# Side-chain swaps in a minibinder against a Knr4/Smi1-like protein

The target is a Knr4/Smi1-like domain-containing protein.

Target sequence: MDSRIVRIRRKLAKVPYAALRSYSFGEEKHGFRLEPPLPAAKVFEFEAEHHIELPDSYRSFLTRLGGGGASPFYGLLPLQSCRLFTMDPRDEPSRLRGFTFAASSPHRSDLFLHIIEAGCSDLVLLGITGPLAGRVVTGNADGFWGPNVSSAMDFLAWYERWLDHMLAGRDNRDLALTSPALRAPADRIERRHRRREDLSQHRESGAMSSV

Starting binder sequence: MAKFNVEEAVKIAYYIKALLDDEFPKLTEEQKKKRKKWLKEEFKFYAKKLAKSGDKEAIEELIEELKEIFK

Backbone model:
Amino acid sequence: MDSRIVRIRRKLAKVPYAALRSYSFGEEKHGFRLEPPLPAAKVFEFEAEHHIELPDSYRSFLTRLGGGGASPFYGLLPLQSCRLFTMDPRDEPSRLRGFTFAASSPHRSDLFLHIIEAGCSDLVLLGITGPLAGRVVTGNADGFWGPNVSSAMDFLAWYERWLDHMLAGRDNRDLALTSPALRAPADRIERRHRRREDLSQHRESGAMSSV
Amino acid sequence: MAKFNVEEAVKIAYYIKALLDDEFPKLTEEQKKKRKKWLKEEFKFYAKKLAKSGDKEAIEELIEELKEIFK
């Protein structure tokens, strides 16, 4: 068993008693409670059904800590509710509308799993295939900010960083839902302006793909 | 509880057997190897919890189920 599992369980248990912790956006939805650990057979069945292999640290979380609940934002989605996404427009219906890596990115066909509810069009994704496999990626599905790749090397490291920063009363830059770490591409700024103008109904919006 | 650990260990053993019997032909040999390794670790986890429980009848049930799966 990964030793981080025991540390994370202990840290999570401290949250109700930590008087000086920072606020965790969305914490009211889960109350820092985890759903029961998911049986390994259910994880295997999900992987077989979708023809994927989940990252080791995420599997370990699911089978040893919990199958949903306590996490950054509104909480971890149950595995069976998670959706796979790609930027390749040929992969209907899994397509992420508006969520783009930079045009030169090699990640357009790579698979990502939407694992945490963050509200609005904001996404918390776990890399499944390709160079970002095992990494946590955040961004906005409408292209207003991101994508941002966490410096944490895997899911357990990302999750423990959340707990460590929160318990210490510190901000966690991995959880910024804005463009503080990226300069927005000009086309994303232009798309944002067009979207607002379309609502005013004074201009025709193009039928162009946001990618 | 010991019954839950028997049930989960048996399900895992079924899936290990299915991988050995090539019931997942879309998986590469490398993918099968990784899943078998992971499932063997998960089997040990549930088997260890069962052994720690001291439930002799549940342990005997697991052994009989394994004999049936791998006969």
């Amino acid at each position: 068993m990964d030793s981080r599992i025991v540390r994370i369980r202990r840290k999570l248990a401290k949250v109700p008693y930590a008087a000086l912790r920072s606020y965790s956006f969305g914490e009211e939805k889960h109350g820092f409670r985890l759903e029961p650990p998911l049986p390994a057979a259910k994880v295997f069945e999900f992987e077989a059904e979708h023809h994927i292999e989940l990252p080791d640290s995420y599997r370990s979380f699911l089978t040893r800590l919990g199958g949903g609940g306590a996490s950054p934002f509104y909480g971890l989605l149950p595995l069976q509710s998670c959706r796979l996404f790609t930027m390749d427009p040929r992969d209907e219906p899994s397509r992420l509308r508006g969520f783009t890596f930079a045009a030169s990115s090699p990640h357009r066909s790579d698979l990502f799993l939407h694992i945490i509810e963050a509200g609005c069009s904001d996404l918390v994704l776990l890399g499944i295939t390709g160079p970002l496999a095992g990494r946590v990626v955040t961004g906005n599905a409408d292209g207003f900010w991101g994508p941002n790749v966490s410096s944490a090397m895997d899911f357990l490291a990302w999750y423990e960083r959340w707990l460590d920063h929160m318990l210490a009363g510190r901000d966690n830059r991995d959880l910024a839902l804005t463009s503080p770490a990226l300069r927005a591409p000009a086309d994303r700024i232009e798309r944002r302006h067009r979207r607002r103008e379309d609502l005013s109904q004074h201009r025709e919006s193009g039928a162009m793909s946001s990618v | 509880m010991a019954k839950f650990n028997v049930e989960e260990a048996v399900k895992i053993a079924y899936y290990i057997k299915a991988l050995l019997d090539d019931e997942f032909p879309k998986l590469t040999e490398e993918q099968k190897k990784k899943r078998k390794k992971w499932l063997k670790e998960e089997f040990k986890f549930y088997a260890k919890k069962l052994a720690k429980s001291g439930d002799k009848e549940a342990i005997e049930e697991l052994i009989e189920e394994l004999k049936e799966i791998f006969k």

However plausible, the structures and binding effects described here are computed predictions, not measurements.

## Trial 1: L20E/I63K

With L20E/I63K, the predicted affinity of the binder for the target rises sharply. Neither position 20 in helix 1 nor position 63 in helix 3 touches the target consistently, before or after. Elsewhere, binder Tyr46 gains a hydrogen bond to the backbone of target Ala40. The contacts do not explain so large a gain, and neither swap can be credited alone. This variant becomes the parent, the design on which further swaps are made.

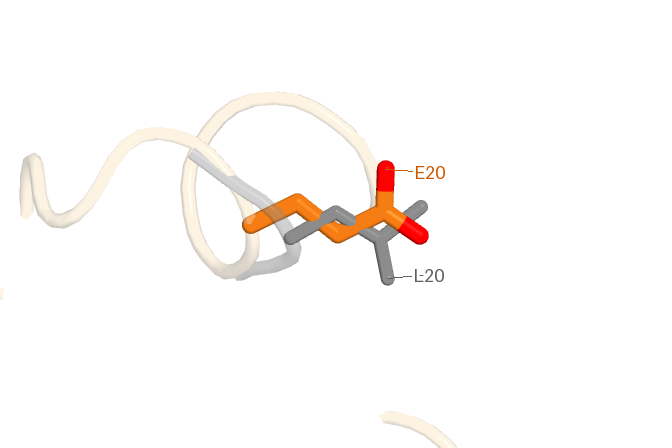
L20E, with the old side chain gray and the new one orange; target residues, blue in other close-ups, are too distant to appear. Here and below, any dashes link polar atoms that lie close in one sampled model; the text follows the consensus of the predictions, so the two can differ.

## Trial 2: I12Q

Think of I12Q as a major downgrade to predicted binding. Ile12, in binder helix 1, only grazes target Ala40, yet the glutamine variant cannot be placed reliably on the target. Isoleucine may support the binder's own packing beside the interface. The parent is kept.

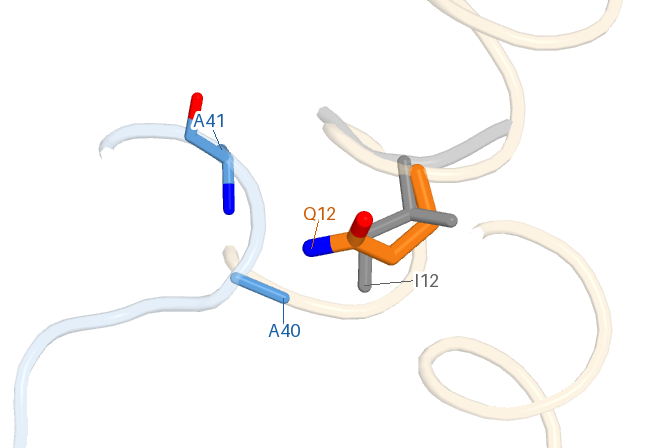
I12Q overlaid on the parent's pose, with target Ala40 and Ala41.

## Trial 3: W38Y

With W38Y, the binder is expected to bind the target far less avidly. Trp38, in helix 2, rests against target Ala40, Val43, Phe44 and Arg59, whereas tyrosine yields no dependable complex. A single ring may be too small to cover this largely nonpolar patch. Trp38 stays.

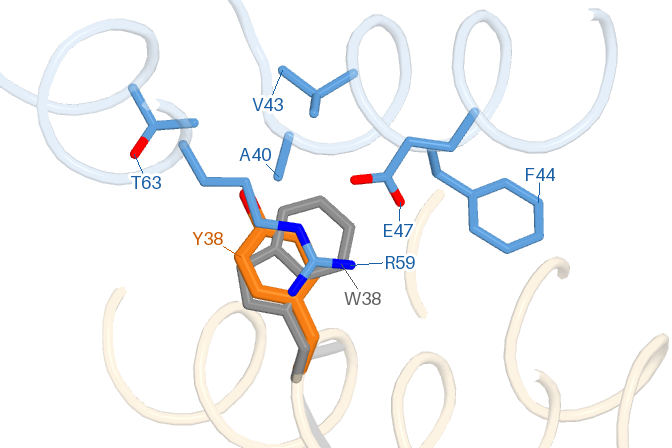
W38Y overlaid on the parent's pose, with target residues including Ala40, Val43, Phe44 and Arg59.

## Trial 4: K34N/Y46T

K34N/Y46T is strongly unfavorable for modelled binding. In binder helix 2, Lys34 forms a salt bridge with target Glu53, which the shorter, neutral asparagine scarcely reaches. Thr46 lacks the tyrosine's hydrogen bond to target Ala40, and binder Phe24 and Lys26 part from target Ala48 and His51. New contacts from binder Glu8 and Ile12 around target Ala40 apparently do not compensate. The effects of the two swaps cannot be separated here, and neither is kept.

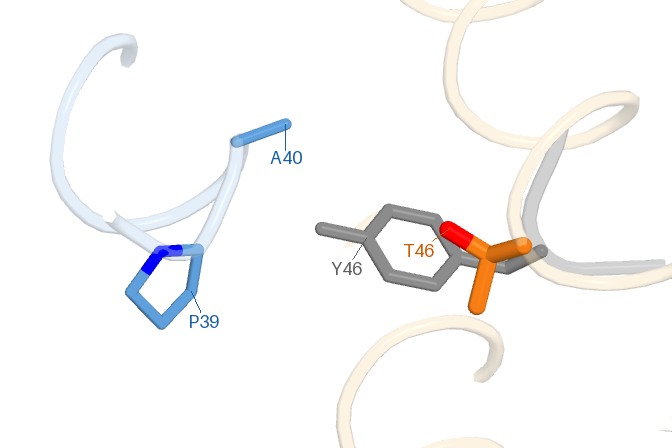
Y46T with target Pro39 and Ala40.

## Trial 5: W38K

It would seem that W38K leaves computed affinity for the target much lower. The parent's packing around target Val43 and Phe44 gives way to an uncertain binding mode. A thin, charged lysine is probably a poor substitute for the broad indole ring. The parent is unchanged.

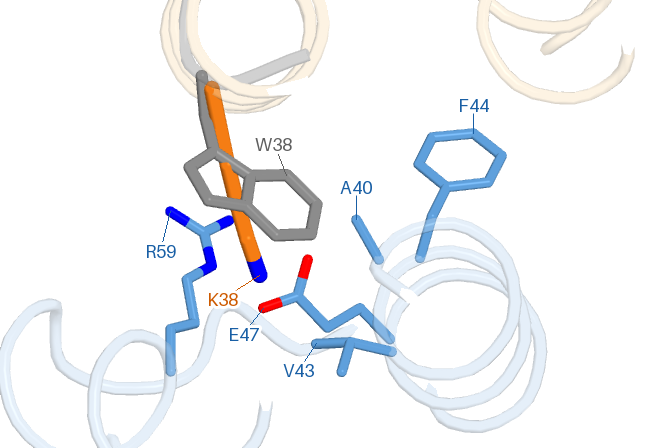
W38K overlaid on the parent's pose, with target Ala40, Val43, Phe44, Glu47 and Arg59.

## Trial 6: W38P

With W38P, predicted affinity falls steeply. Again no reliable complex emerges without the tryptophan. The lost ring surface is the likely common cause, and proline may also distort binder helix 2 because it cannot donate a backbone hydrogen bond. The swap is dropped.

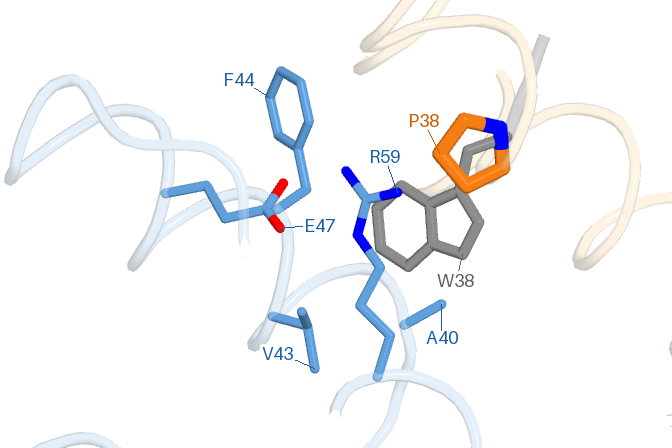
W38P overlaid on the parent's pose, with target Ala40, Val43, Phe44, Glu47 and Arg59.

## Trial 7: Y46M

Y46M amounts to a large downgrade to modelled binding. Methionine has no hydroxyl to offer the backbone of target Ala40 and makes no lasting target contact. As with K34N/Y46T, binder Ile12 settles against that alanine while binder Phe24 and Lys26 lose target Ala48 and His51. This wider shift may matter more than the hydrogen bond itself. Tyr46 stays.

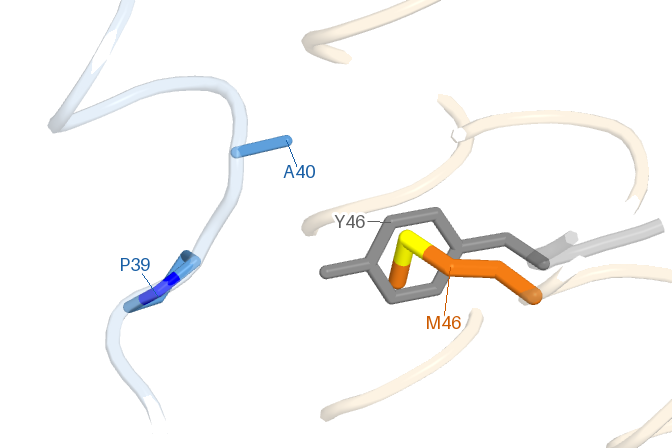
Y46M with target Pro39 and Ala40.

## Trial 8: I12W

With I12W, the binder is predicted to bind much less avidly. Far from strengthening the light contact with target Ala40, the bulky ring leaves the binder's placement uncertain. Together with I12Q, this suggests that position 12 needs a side chain both nonpolar and compact. The parent is kept.

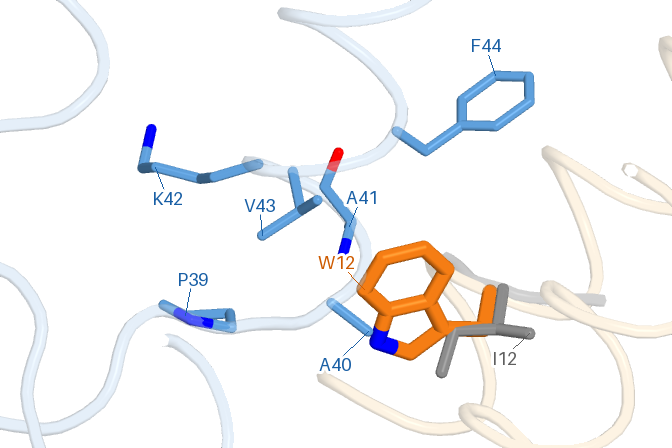
I12W overlaid on the parent's pose, with target Pro39 through Phe44.

## Trial 9: R35I

R35I is favorable for predicted binding. Arg35, in binder helix 2, touches target Phe44, forms a salt bridge with Glu47 and hydrogen-bonds to the Ile52 backbone, but it also lies near the target's positively charged Arg59. Isoleucine gives up the polar contacts and lies against target Phe44 and Glu53, so relief of charge repulsion may outweigh their loss.

Elsewhere, binder Leu27 meets target His51, binder Glu8 hydrogen-bonds to the backbone of target Ala40 and Ala41, and binder Tyr46 loses its hydrogen bond. The variant becomes the parent.

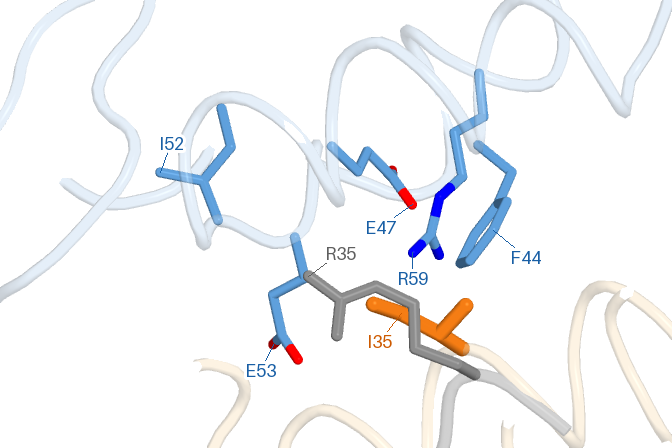
R35I with target Phe44, Glu47, Ile52, Glu53 and Arg59.

## Trial 10: L39I/E42G

It would seem that L39I/E42G leaves modelled affinity far lower. In the parent's helix 2, Leu39 contacts target Phe44, while Glu42 touches target Ala40 and pairs with target Arg64. The variant has no trustworthy bound arrangement. Glycine removes the charge and both swaps could weaken the helix, but their shares are unknown. Neither is carried forward.

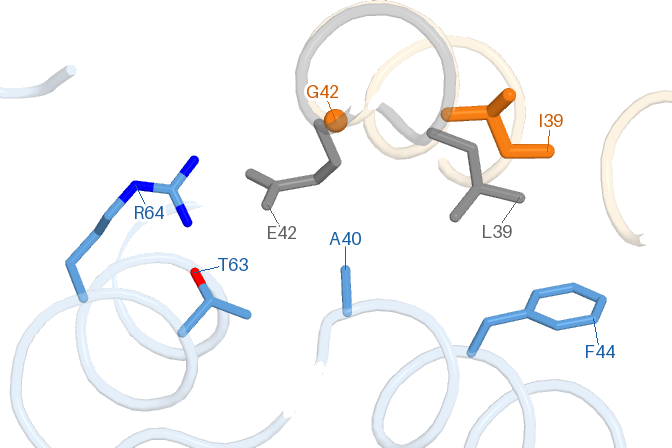
L39I/E42G overlaid on the parent's pose, with target Ala40, Phe44, Thr63 and Arg64.

## Trial 11: K34R

With K34R, the computed affinity for the target rises. Arginine keeps both the packing and the salt bridge that lysine makes with target Glu53, and binder Tyr46 regains its hydrogen bond to target Ala40. The guanidinium group may pair better with the carboxylate, although the contacts alone do not show this. The swap joins the parent.

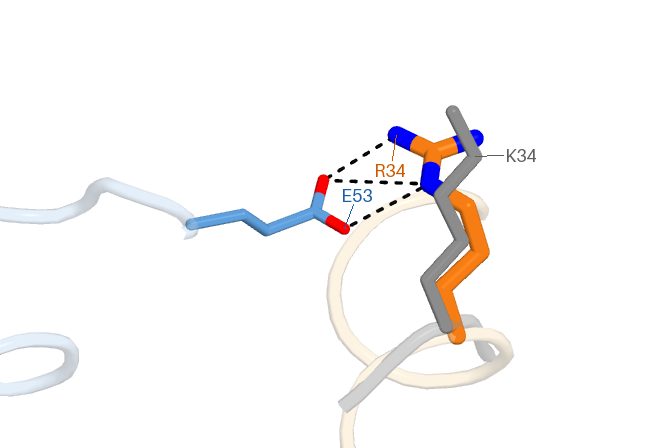
K34R with target Glu53.

## Trial 12: L39F

Think of L39F as a severe downgrade to expected binding. Binder Leu39 sits against target Phe44, but with phenylalanine the complex cannot be modelled with confidence. The larger, rigid ring may crowd a spot already shared with binder Tyr15, Ile35 and Trp38. Leu39 stays.

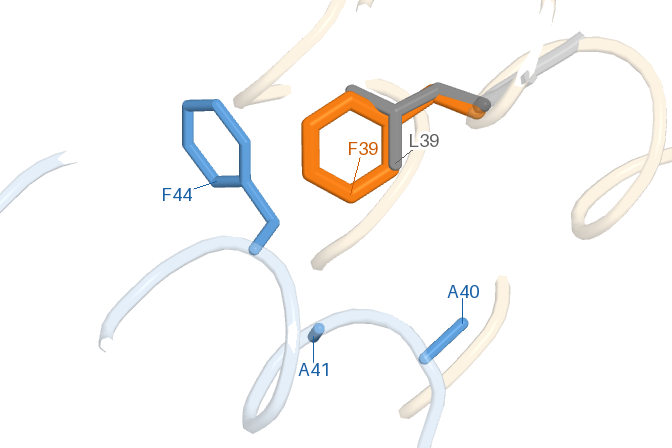
L39F overlaid on the parent's pose, with target Ala40, Ala41 and Phe44.

## Trial 13: E42Y

With E42Y, the binder is expected to hold the target far less avidly. Tyrosine cannot reproduce the salt bridge to target Arg64, and the variant has no well-defined placement. Loss of the negative charge would fit both this result and that of L39I/E42G, though added bulk may contribute here. The parent is unchanged.

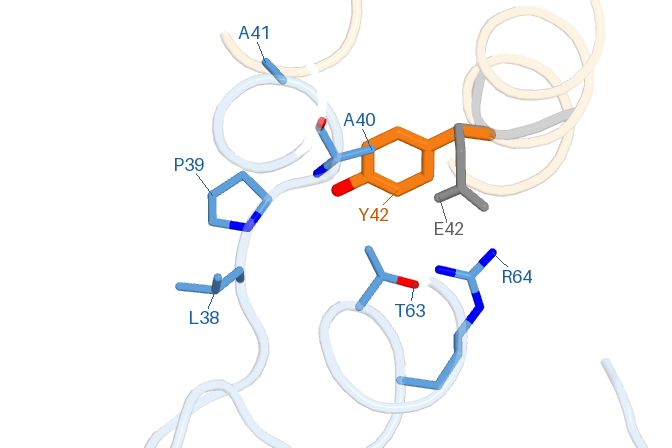
E42Y overlaid on the parent's pose, with target residues including Ala40, Thr63 and Arg64.

## Trial 14: Y46E

Y46E is roughly neutral for predicted binding. The hydrogen bond to target Ala40 disappears, glutamate finds no stable partner on the target, and binder Phe4 leaves target Pro39. That bond therefore seems dispensable in this parent. Binder Phe24 and Lys26 keep the contacts they lose in the threonine and methionine variants, which may explain the difference, although the parent has also changed. The swap is not adopted.

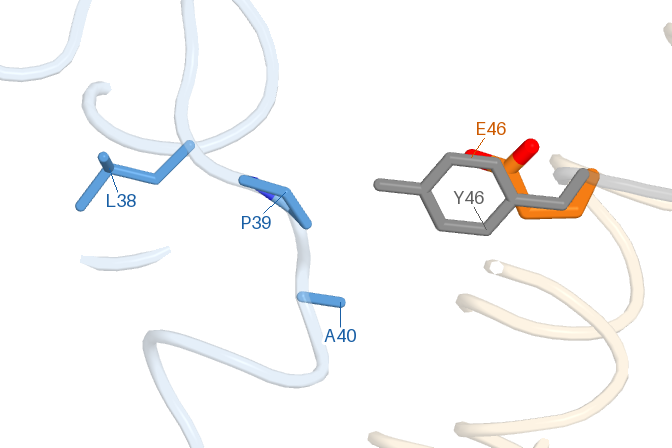
Y46E with target Leu38, Pro39 and Ala40.

## Trial 15: F45R

It would seem that F45R leaves predicted affinity lower. Phe45, in binder helix 2, lies against target Arg64. Arginine preserves the contact but brings two positive charges together, a likely source of repulsion. Binder Phe4 also loses target Pro39, and binder Gln31 and Ile35 lose target Glu53. Phe45 stays.

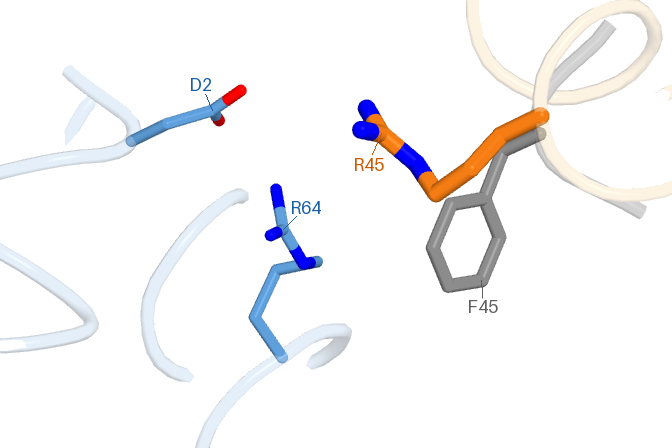
F45R with target Asp2 and Arg64.

## Trial 16: L27H/Q31R

With L27H/Q31R, modelled affinity falls. In the binder's loop, His27 does not maintain leucine's contact with target His51. In helix 2, Arg31 keeps glutamine's hydrogen bond to the His51 backbone but leans on target Ile52 instead of Glu53. Binder Leu19 and Ile35 also lose target Phe44 and Glu53, respectively. Sparser packing may explain the decline, which cannot be assigned to either swap alone. Both are dropped.

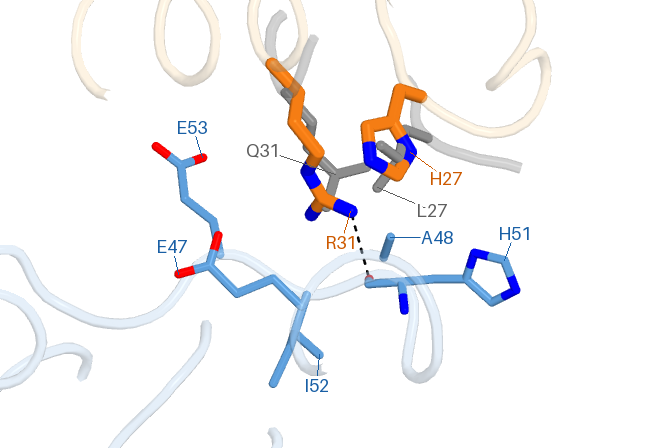
L27H/Q31R with target Glu47, Ala48, His51, Ile52 and Glu53.

## Trial 17: F45K

F45K amounts to a large downgrade to computed binding. With lysine in place of the ring that meets target Arg64, no convincing complex is obtained. As with F45R, an aromatic face seems to suit that arginine better than another positive charge does. The parent is kept.

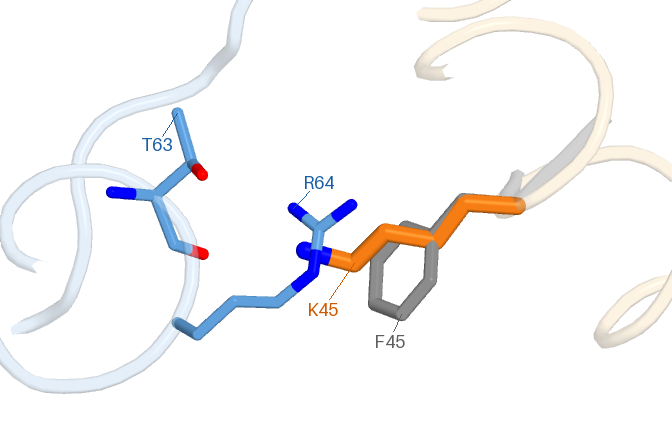
F45K overlaid on the parent's pose, with target Thr63 and Arg64.

## L20E/K34R/R35I/I63K

The best design of the series carries L20E/K34R/R35I/I63K and is predicted to bind far better than the starting binder.

Final binder sequence: MAKFNVEEAVKIAYYIKALEDDEFPKLTEEQKKRIKKWLKEEFKFYAKKLAKSGDKEAIEELKEELKEIFK

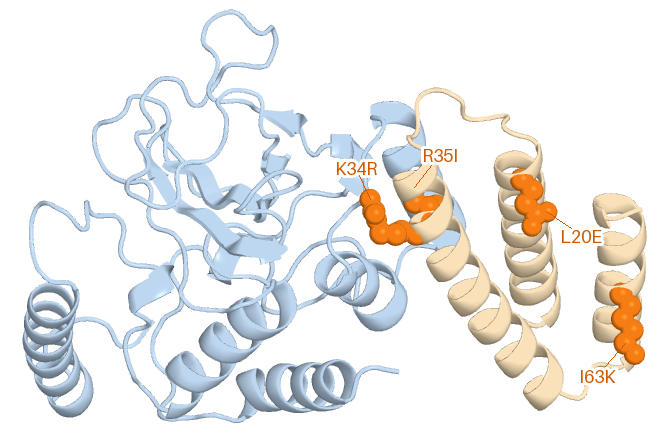
The final complex, with the target pale blue, the binder pale orange and the side chains changed by L20E/K34R/R35I/I63K as orange spheres.

The predictions favor a binder that covers target Phe44 with nonpolar and aromatic side chains: Tyr15, Leu19, Phe24, Ile35, Trp38 and Leu39. Shape appears to matter, with tryptophan preferred at position 38, leucine over phenylalanine at 39, and a compact isoleucine nearby at 12.

Around this patch, they favor complementary partners: binder Arg34 for target Glu53, and an acidic Glu42 and aromatic Phe45 for target Arg64. The contacts of binder Phe24, Lys26 and Leu27 near target Ala48 and His51 also seem worth preserving. Position 46 accepts tyrosine or, in the final background, glutamate. Binder Glu20 and Lys63 are favored as a pair despite making no steady contact with the target.

The predictions argue against positive charge beside target Arg59 or Arg64, bulky rings at binder positions 12, 39 and 42, glutamine at 12, methionine at 46, and smaller replacements for Trp38.